Fitting a helical minibinder to an ArsR-type protein

A surface that mixes hydrocarbon with charge poses two problems for a binder: nonpolar side chains must be covered without crowding, and charged ones must find partners or stay in water. The target here, an HTH arsR-type domain-containing protein from Conexivisphaera calida, offers such a surface, built mostly from helices.

Target sequence: MVVDRDSLKLLSDPLNMEIVRELVFSERTVGGLAESMNVPSVKIWRRVLRMQRAGLIRQTRTEKVRNLERKYYRAAAAMFVPQQMMDVEPRSGNLRRALAIYSEIQARMLRDLVRTEVPDDAEDLIDRVISIQLRKFVDTFLSEDTADELRRIRELLH

Starting binder sequence: FFFFYFFFFFFSKKMTKKQRLEAVEDVQLAMNIAGLYLLQGGGDDDKEEIEEIIDEVIEAAKRLMRSLR

Folding the sequences together gives this model.
């Protein structure tokens, strides 16, 4: 899933990240999240609402109990890719060049991930995708090409 | 800054499903914050933070490689 700068700022909050993490594997209510995380439900509700508006969380179903609605949520994706690197100009020419190099490292990793076939192993496709993603991260960032590119970025930061 | 997010890679010899999800999210976050600093940085202090974040990404990859075997 491609995300913008505002969504990245939302995900930089440790509580927001924990909420999204809980919602990758299971459908949850605000009340259920508040109880499991030991956080007041009003704090969870505000964060869920903001992340829903940002597209990081989606409502899956609603359950009616007397005059009350219980809304269930899931994470919109298990993986997020930043969009802002494609659309926004950095403040200086050297930062622009460094960002272009860094963005290509991430884009190369994403292209390789997208081309990877996930086995028709029905039991836990989300966990399989996560494991493949971790492998691709390791393979990309420990490659010799990436080491050269990161060295170039460091030079541009002087 | 992001030392707490990389801390989770440190304890797992063989990662659980929840730990792998946490690792993915932490890695994505670290990479995206490095990109954000490149977009918005302009001072000498920002440049050092960018280098530290990049170093942490590499160290996270090394630790993760050992855990994934």
């Amino acid at each position: 899933m491609v995300v913008d700068r505002d969504s990245l700022k939302l995900l930089s909050d440790p509580l927001n990240m924990e909420i999204v993490r809980e919602l990758v594997f299971s459908e949850r209510t605000v009340g259920g999240l508040a109880e499991s995380m030991n956080v007041p439900s009003v704090k969870i509700w505000r964060r869920v609402l903001r992340m829903q508006r940002a597209g990081l969380i989606r409502q899956t179903r609603t359950e009616k109990v007397r005059n009350l609605e219980r809304k269930y949520y899931r994470a919109a994706a298990a993986m997020f890719v930043p969009q802002q690197m494609m659309d926004v100009e950095p403040r200086s020419g050297n930062l622009r060049r460094a960002l272009a190099i860094y963005s290509e490292i991430q884009a190369r990793m994403l292209r390789d991930l997208v081309r990877t076939e996930v086995p028709d192993d029905a039991e836990d496709l989300i966990d399989r995708v996560i494991s493949i993603q971790l492998r691709k991260f390791v393979d990309t960032f420990l490659s010799e090409d990436t080491a050269d590119e990161l060295r170039r970025i460091r030079e541009l930061l002087h | 800054f992001f030392f707490f997010y990389f801390f989770f890679f440190f304890f797992s010899k063989k990662m659980t499903k929840k730990q792998r999800l946490e690792a993915v999210e932490d890695v994505q976050l670290a990479m995206n914050i490095a990109g954000l600093y490149l977009l918005q940085g302009g001072g000498d202090d920002d440049k050092e933070e960018i280098e530290e974040i990049i170093d942490e990404v590499i160290e996270a990859a090394k630790r993760l490689m050992r855990s994934l075997r």

The 69-residue binder engages the target chiefly through its second and third helices. All structures and verdicts on binding here come from computed models and their interface scores, with no experiment behind them. Each variant is built on, and compared with, the incumbent, the best design up to that point.

The first variant combines V27→R and L38→F in the second helix. Binder V27 rests against target F137, and binder L38 against target A98, L99 and Y102. The pair is predicted to be harmful and is dropped. No reliable binding arrangement emerges. A charge in nonpolar surroundings or an oversized ring could be responsible, but the two cannot be separated.

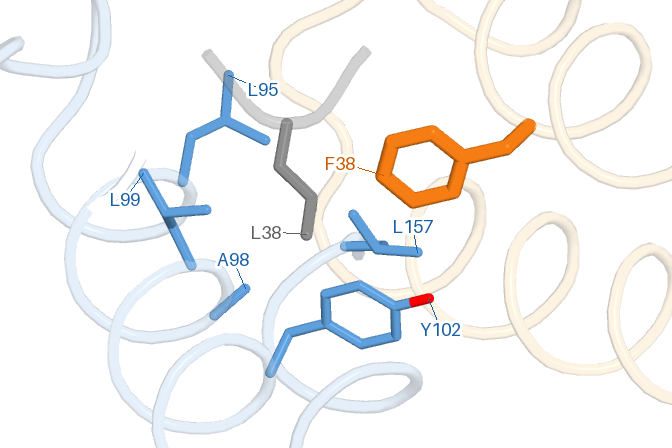
L38→F laid onto the earlier pose near target A98, L99 and Y102, with the old side chain gray, the new one orange and target residues blue. Throughout, dashed lines are the polar contacts of just the one model drawn; the text follows the consensus of the predictions, so the two can differ.

V24→L and V27→A are made together, where binder V24 touches target I130, Q133 and L134 and binder V27 touches target F137. This variant is superior by the score and becomes the incumbent. Both new residues keep the old partners. Shifting bulk from one helical turn to its neighbour may improve the fit, although neither substitution can be credited alone.

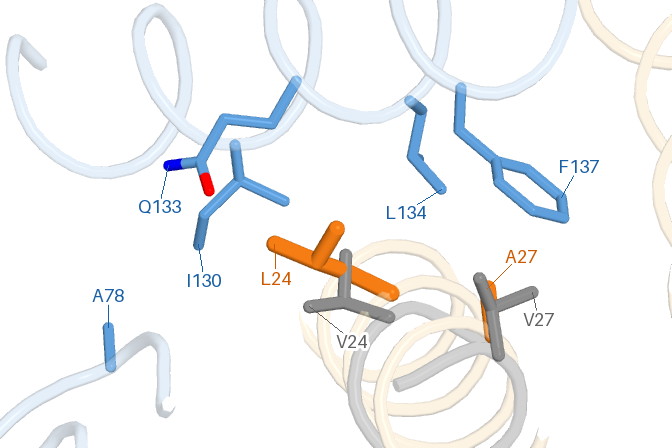
V24→L and V27→A with target I130, Q133, L134 and F137.

Binder E25 lies against target M17 and forms a salt bridge with target R21. E25→W is predicted to be harmful and is not kept. The indole reaches target M17, V20, R21 and F80, but this wider coverage apparently fails to repay the lost charge pair.

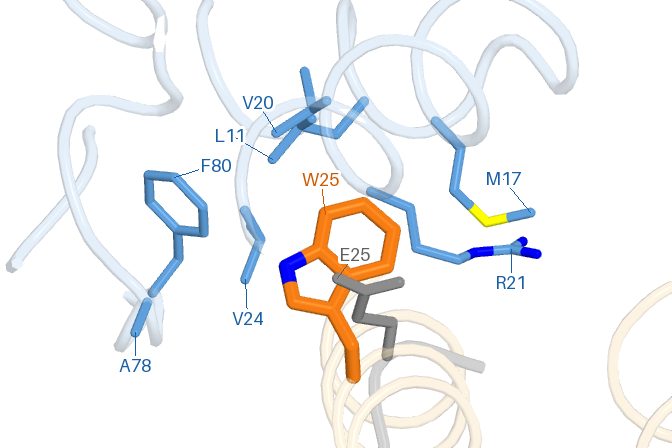
E25→W among target M17, V20, R21 and F80.

G41→M adds a side chain to a binder loop that only grazes target L95. The result is inferior by the score. Methionine merely brushes target R5, R91 and L95, and among other changes binder E25 loses its salt bridge to target R21. The loop may give up glycine's conformational freedom for little burial.

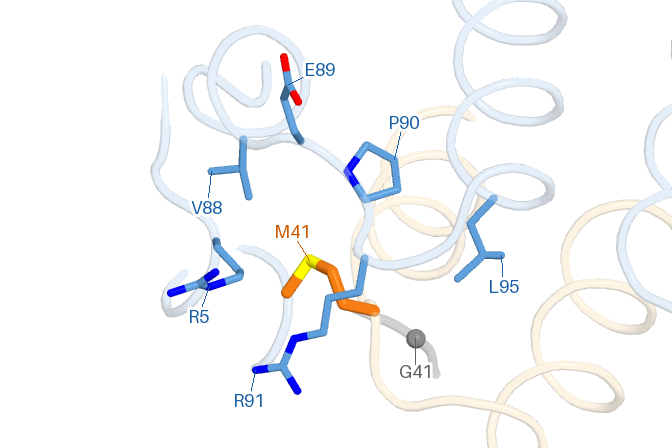
G41→M near target R5, R91 and L95, with the old binder laid onto the new pose.

N32→D replaces a binder amide that contacts target L8 and P82 and hydrogen-bonds to the backbone of target F80. The substitution is predicted to be harmless, and the incumbent stands. Aspartate retains only the contact with P82, suggesting that the hydrogen bond matters little.

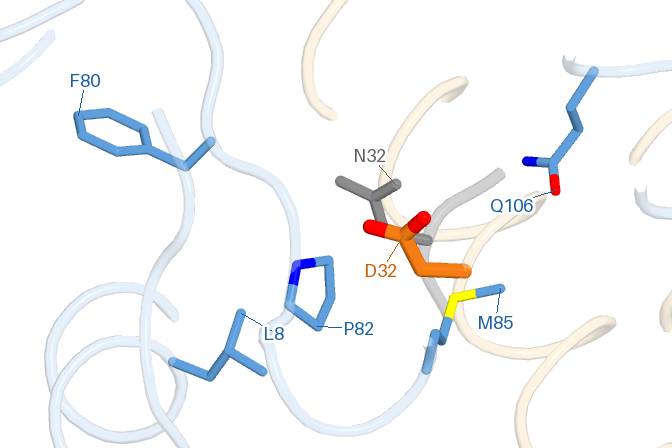
N32→D beside target L8, F80 and P82.

Near the end of the second helix, L39→K alters a binder residue nestled against target V88 and L99. It is predicted to be helpful and is carried forward. Lysine keeps both contacts, adds one with target M85 and hydrogen-bonds to that residue's backbone. Its methylene groups probably stand in for leucine while its amine satisfies a loop carbonyl.

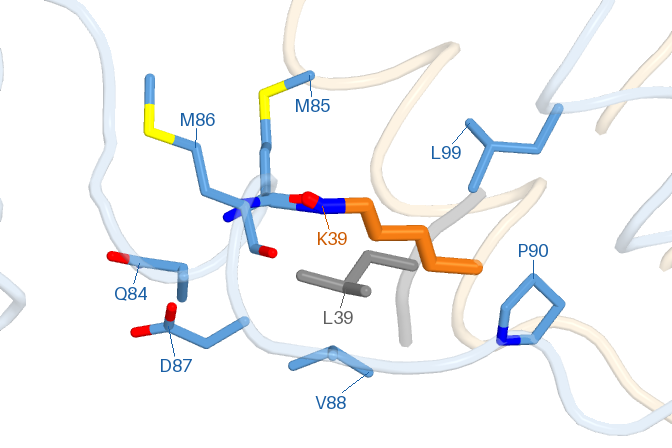
L39→K with target M85, V88 and L99.

A34→V enlarges a binder side chain facing target Y102. By the score it is superior, and it joins the incumbent. Valine meets the same ring, plausibly covering more of it. Elsewhere, binder L38 gains contact with target A98 and binder E51 pairs with target R154, while binder A60 loses touch with target F137, so the benefit may be partly indirect.

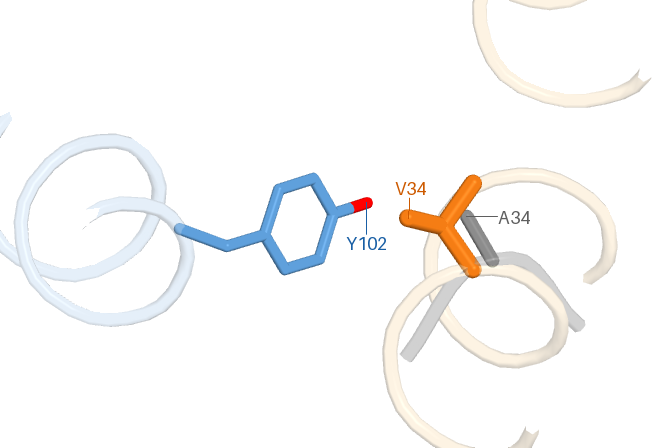
A34→V against target Y102.

E25→Y returns to the binder glutamate that touches target M17 and pairs with target R21. The variant is inferior by the score and is set aside. Tyrosine contacts target R21, A78 and F80, and binder D26 takes up a salt bridge with R21. As with tryptophan, a ring seems a poor exchange for the acid, even when a neighbour supplies the charge.

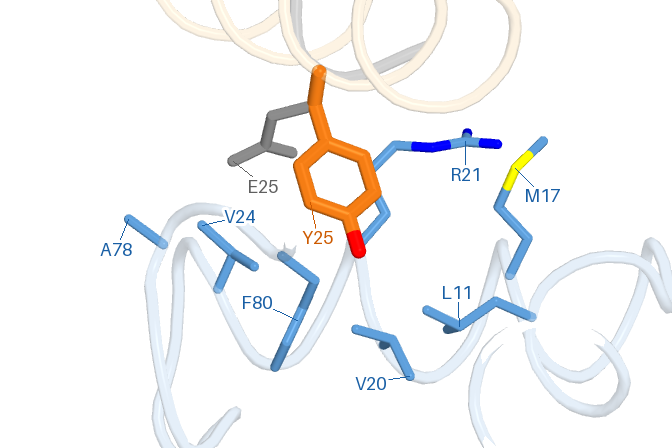
E25→Y near target R21, A78 and F80, with the old binder laid onto the new pose.

In the third helix, binder V57 sits against target F137 and F141. V57→L leaves the score essentially level and is not adopted. Leucine touches both rings, while binder I58 loses contact with F141, so the extra carbon may simply redistribute the packing.

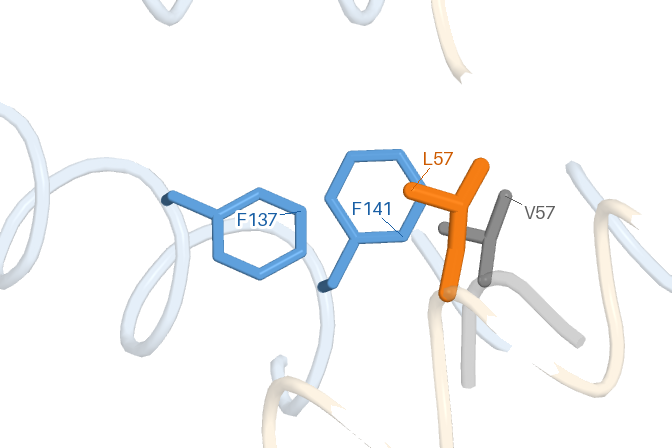
V57→L with target F137 and F141.

One turn along, A61→H replaces the binder methyl group that meets target F137 and L142. The substitution is predicted to be very harmful and is rejected. The complex cannot be modelled with confidence, probably because a polar ring is ill suited to so close and nonpolar a space.

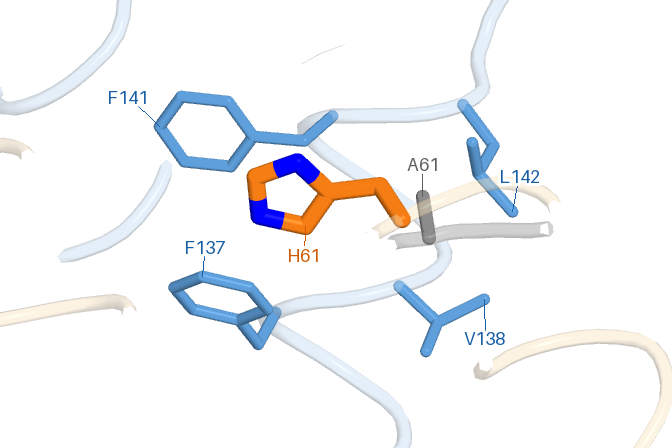
A61→H among target F137, V138, F141 and L142.

Binder I58 contacts target F141 and L150. With I58→F, the design is far inferior by the score, and the incumbent remains. Again there is no trustworthy model of the complex. Both residues are nonpolar, so the size and rigidity of the ring are the likely difficulty.

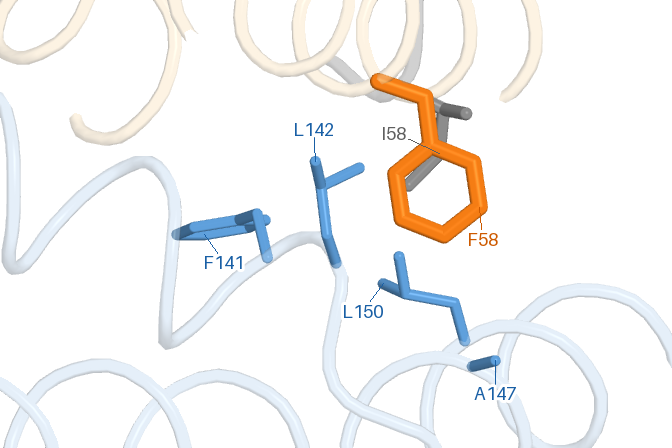
I58→F near target F141, L142, A147 and L150.

A60→M lengthens a binder side chain that scarcely reaches target F137. It is predicted to be helpful, giving a new incumbent. Methionine makes full contact with the ring, and its flexible chain presumably spans a gap that alanine leaves open.

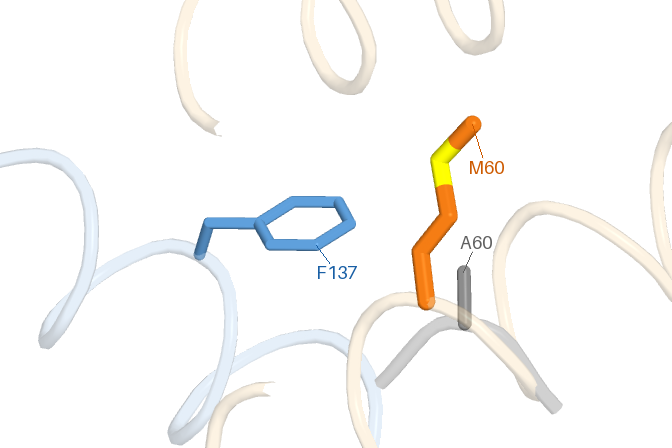
A60→M beside target F137.

Binder M31 touches target M109, F137 and F141, and its backbone hydrogen-bonds to target Y102. M31→I is predicted to be harmless, but brings no gain and is not retained. Isoleucine exchanges M109 for target Q106 while preserving both phenylalanine contacts and the hydrogen bond, which may be what counts here.

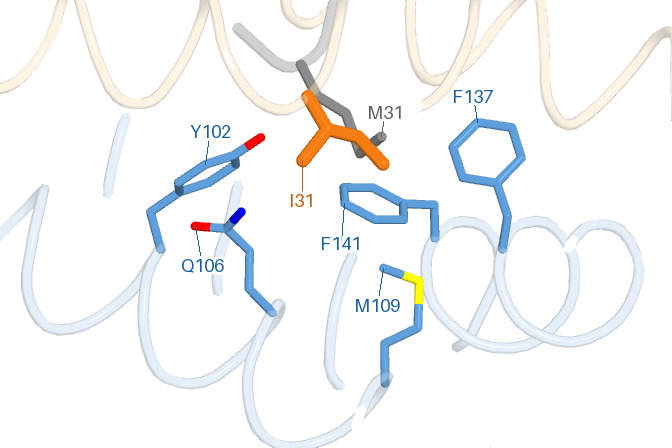
M31→I with target Y102, Q106, M109, F137 and F141.

M60→V shortens the binder methionine lying against target F137. The variant proves inferior by the score, so methionine stays. Valine still touches the ring, though binder E51 loses its packing against target R154. Together with the alanine comparison, this suggests that position 60 needs reach to cover F137 well.

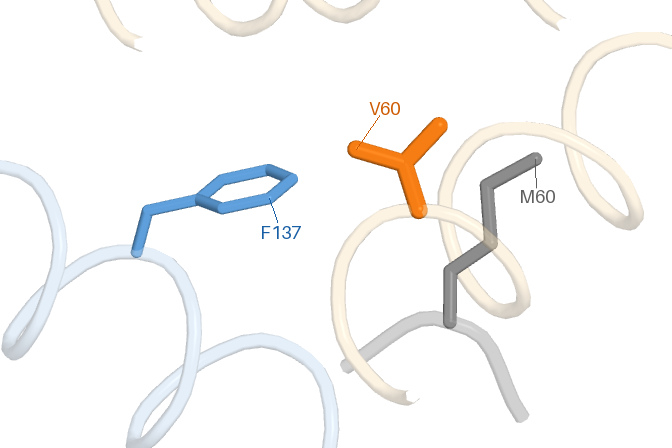
M60→V beside target F137.

A61→F puts a nonpolar ring in place of the binder alanine adjoining target F137 and L142. It is predicted to be very harmful and is discarded. Phenylalanine touches target M109, F137, V138, F141 and L142, but the binder shifts and its M31 loses contact with F137. Since histidine also fares badly, bulk is the likelier common cause than polarity.

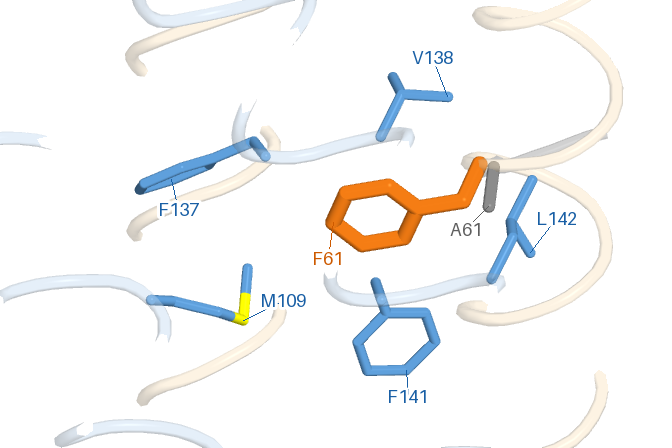
A61→F among target M109, F137, V138, F141 and L142, with the old binder laid onto the new pose.

R20→F and E25→K change two charged binder residues. R20 forms a salt bridge with target D127, hydrogen-bonds to target S131 and leans on target L134, while E25 touches target M17 and pairs with target R21. The combination is far inferior by the score and is abandoned. It yields no dependable structure of the complex. Both salt bridges are forfeited and lysine may repel R21, but the share due to each substitution is unknown.

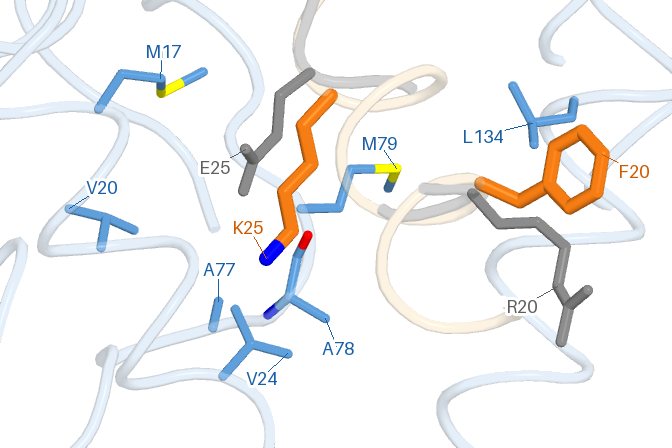
R20→F and E25→K laid onto the earlier pose, near target M17, V20, V24 and L134.

R20→A, made alone, trims away the binder side chain that engages target D127, S131 and L134. This is predicted to be harmful, and arginine is kept. Alanine only skims target I130 and L134. Binder K17 picks up a salt bridge with D127, but apparently cannot replace arginine's combination of charge, hydrogen bonding and packing.

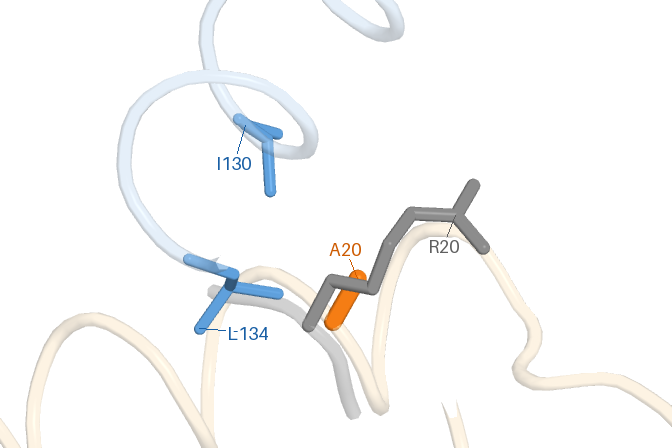
R20→A near target I130 and L134, with the old binder laid onto the new pose.

R20→Y sets an aromatic group at the same binder position, where arginine meets target D127, S131 and L134. By the score it is far inferior, and it goes no further. Tyrosine keeps the contact with L134 but neither polar interaction, and this time binder K17 gains no salt bridge to D127. Filling the space seems no substitute for pairing the charge.

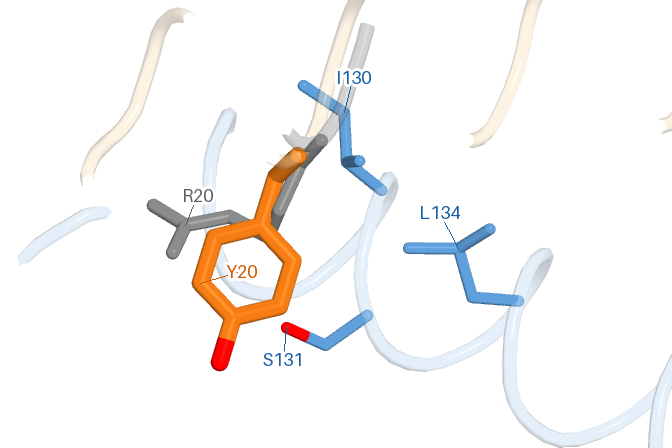
R20→Y near target I130, S131 and L134, with the old binder laid onto the new pose.

F3→Y adds a hydroxyl in the binder's first helix, at a residue with no persistent target contact. The substitution is predicted to be harmless, and the incumbent is unchanged. Tyrosine likewise finds no steady partner, which probably explains the indifference.

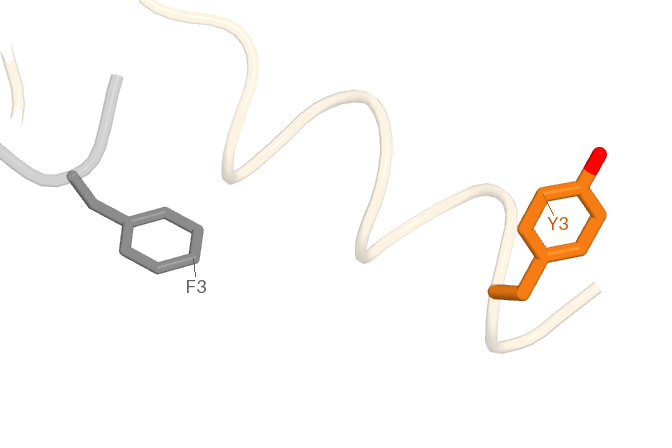
F3→Y with the old binder laid onto the new pose and no target residue close enough to be drawn.

The best design overall carries V24→L, V27→A, A34→V, L39→K and A60→M. It is far superior to the start by the score, and its interface is predicted with confidence.

Final binder sequence: FFFFYFFFFFFSKKMTKKQRLEALEDAQLAMNIVGLYLKQGGGDDDKEEIEEIIDEVIEMAKRLMRSLR

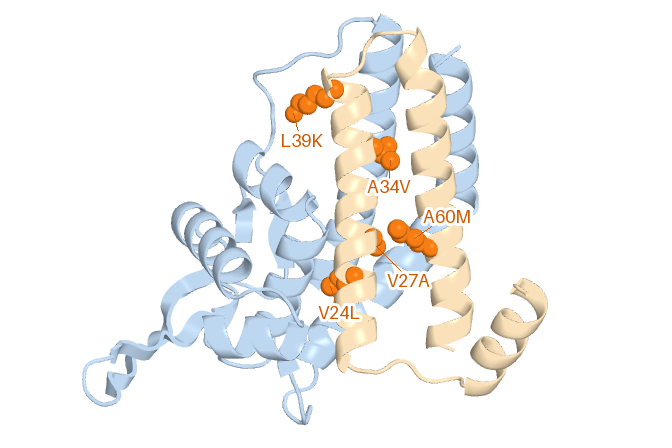
The whole final complex, with the target pale blue, the binder pale orange and side chains that differ from the start as orange spheres.

The predictions favor a nonpolar core of carefully matched sizes around target L134, F137, F141 and L142. In the binder, this means leucine at 24 together with alanine at 27, a long methionine at 60, a small alanine at 61 and isoleucine at 58. Position 31 accepts methionine or isoleucine, and 57 valine or leucine. Against target Y102, binder V34 is preferred to alanine, with binder L38 alongside.

Around that core, the models favor specific polar partners: binder R20 for target D127 and S131, binder E25 for target R21, and binder K39 for the backbone of target M85. They disfavor aromatic rings at binder positions 20, 25, 58 and 61, alanine at 20, and methionine in place of binder G41. On this target, reaching more residues is not expected to strengthen binding if it displaces a close-fitting helix or breaks a charge pair.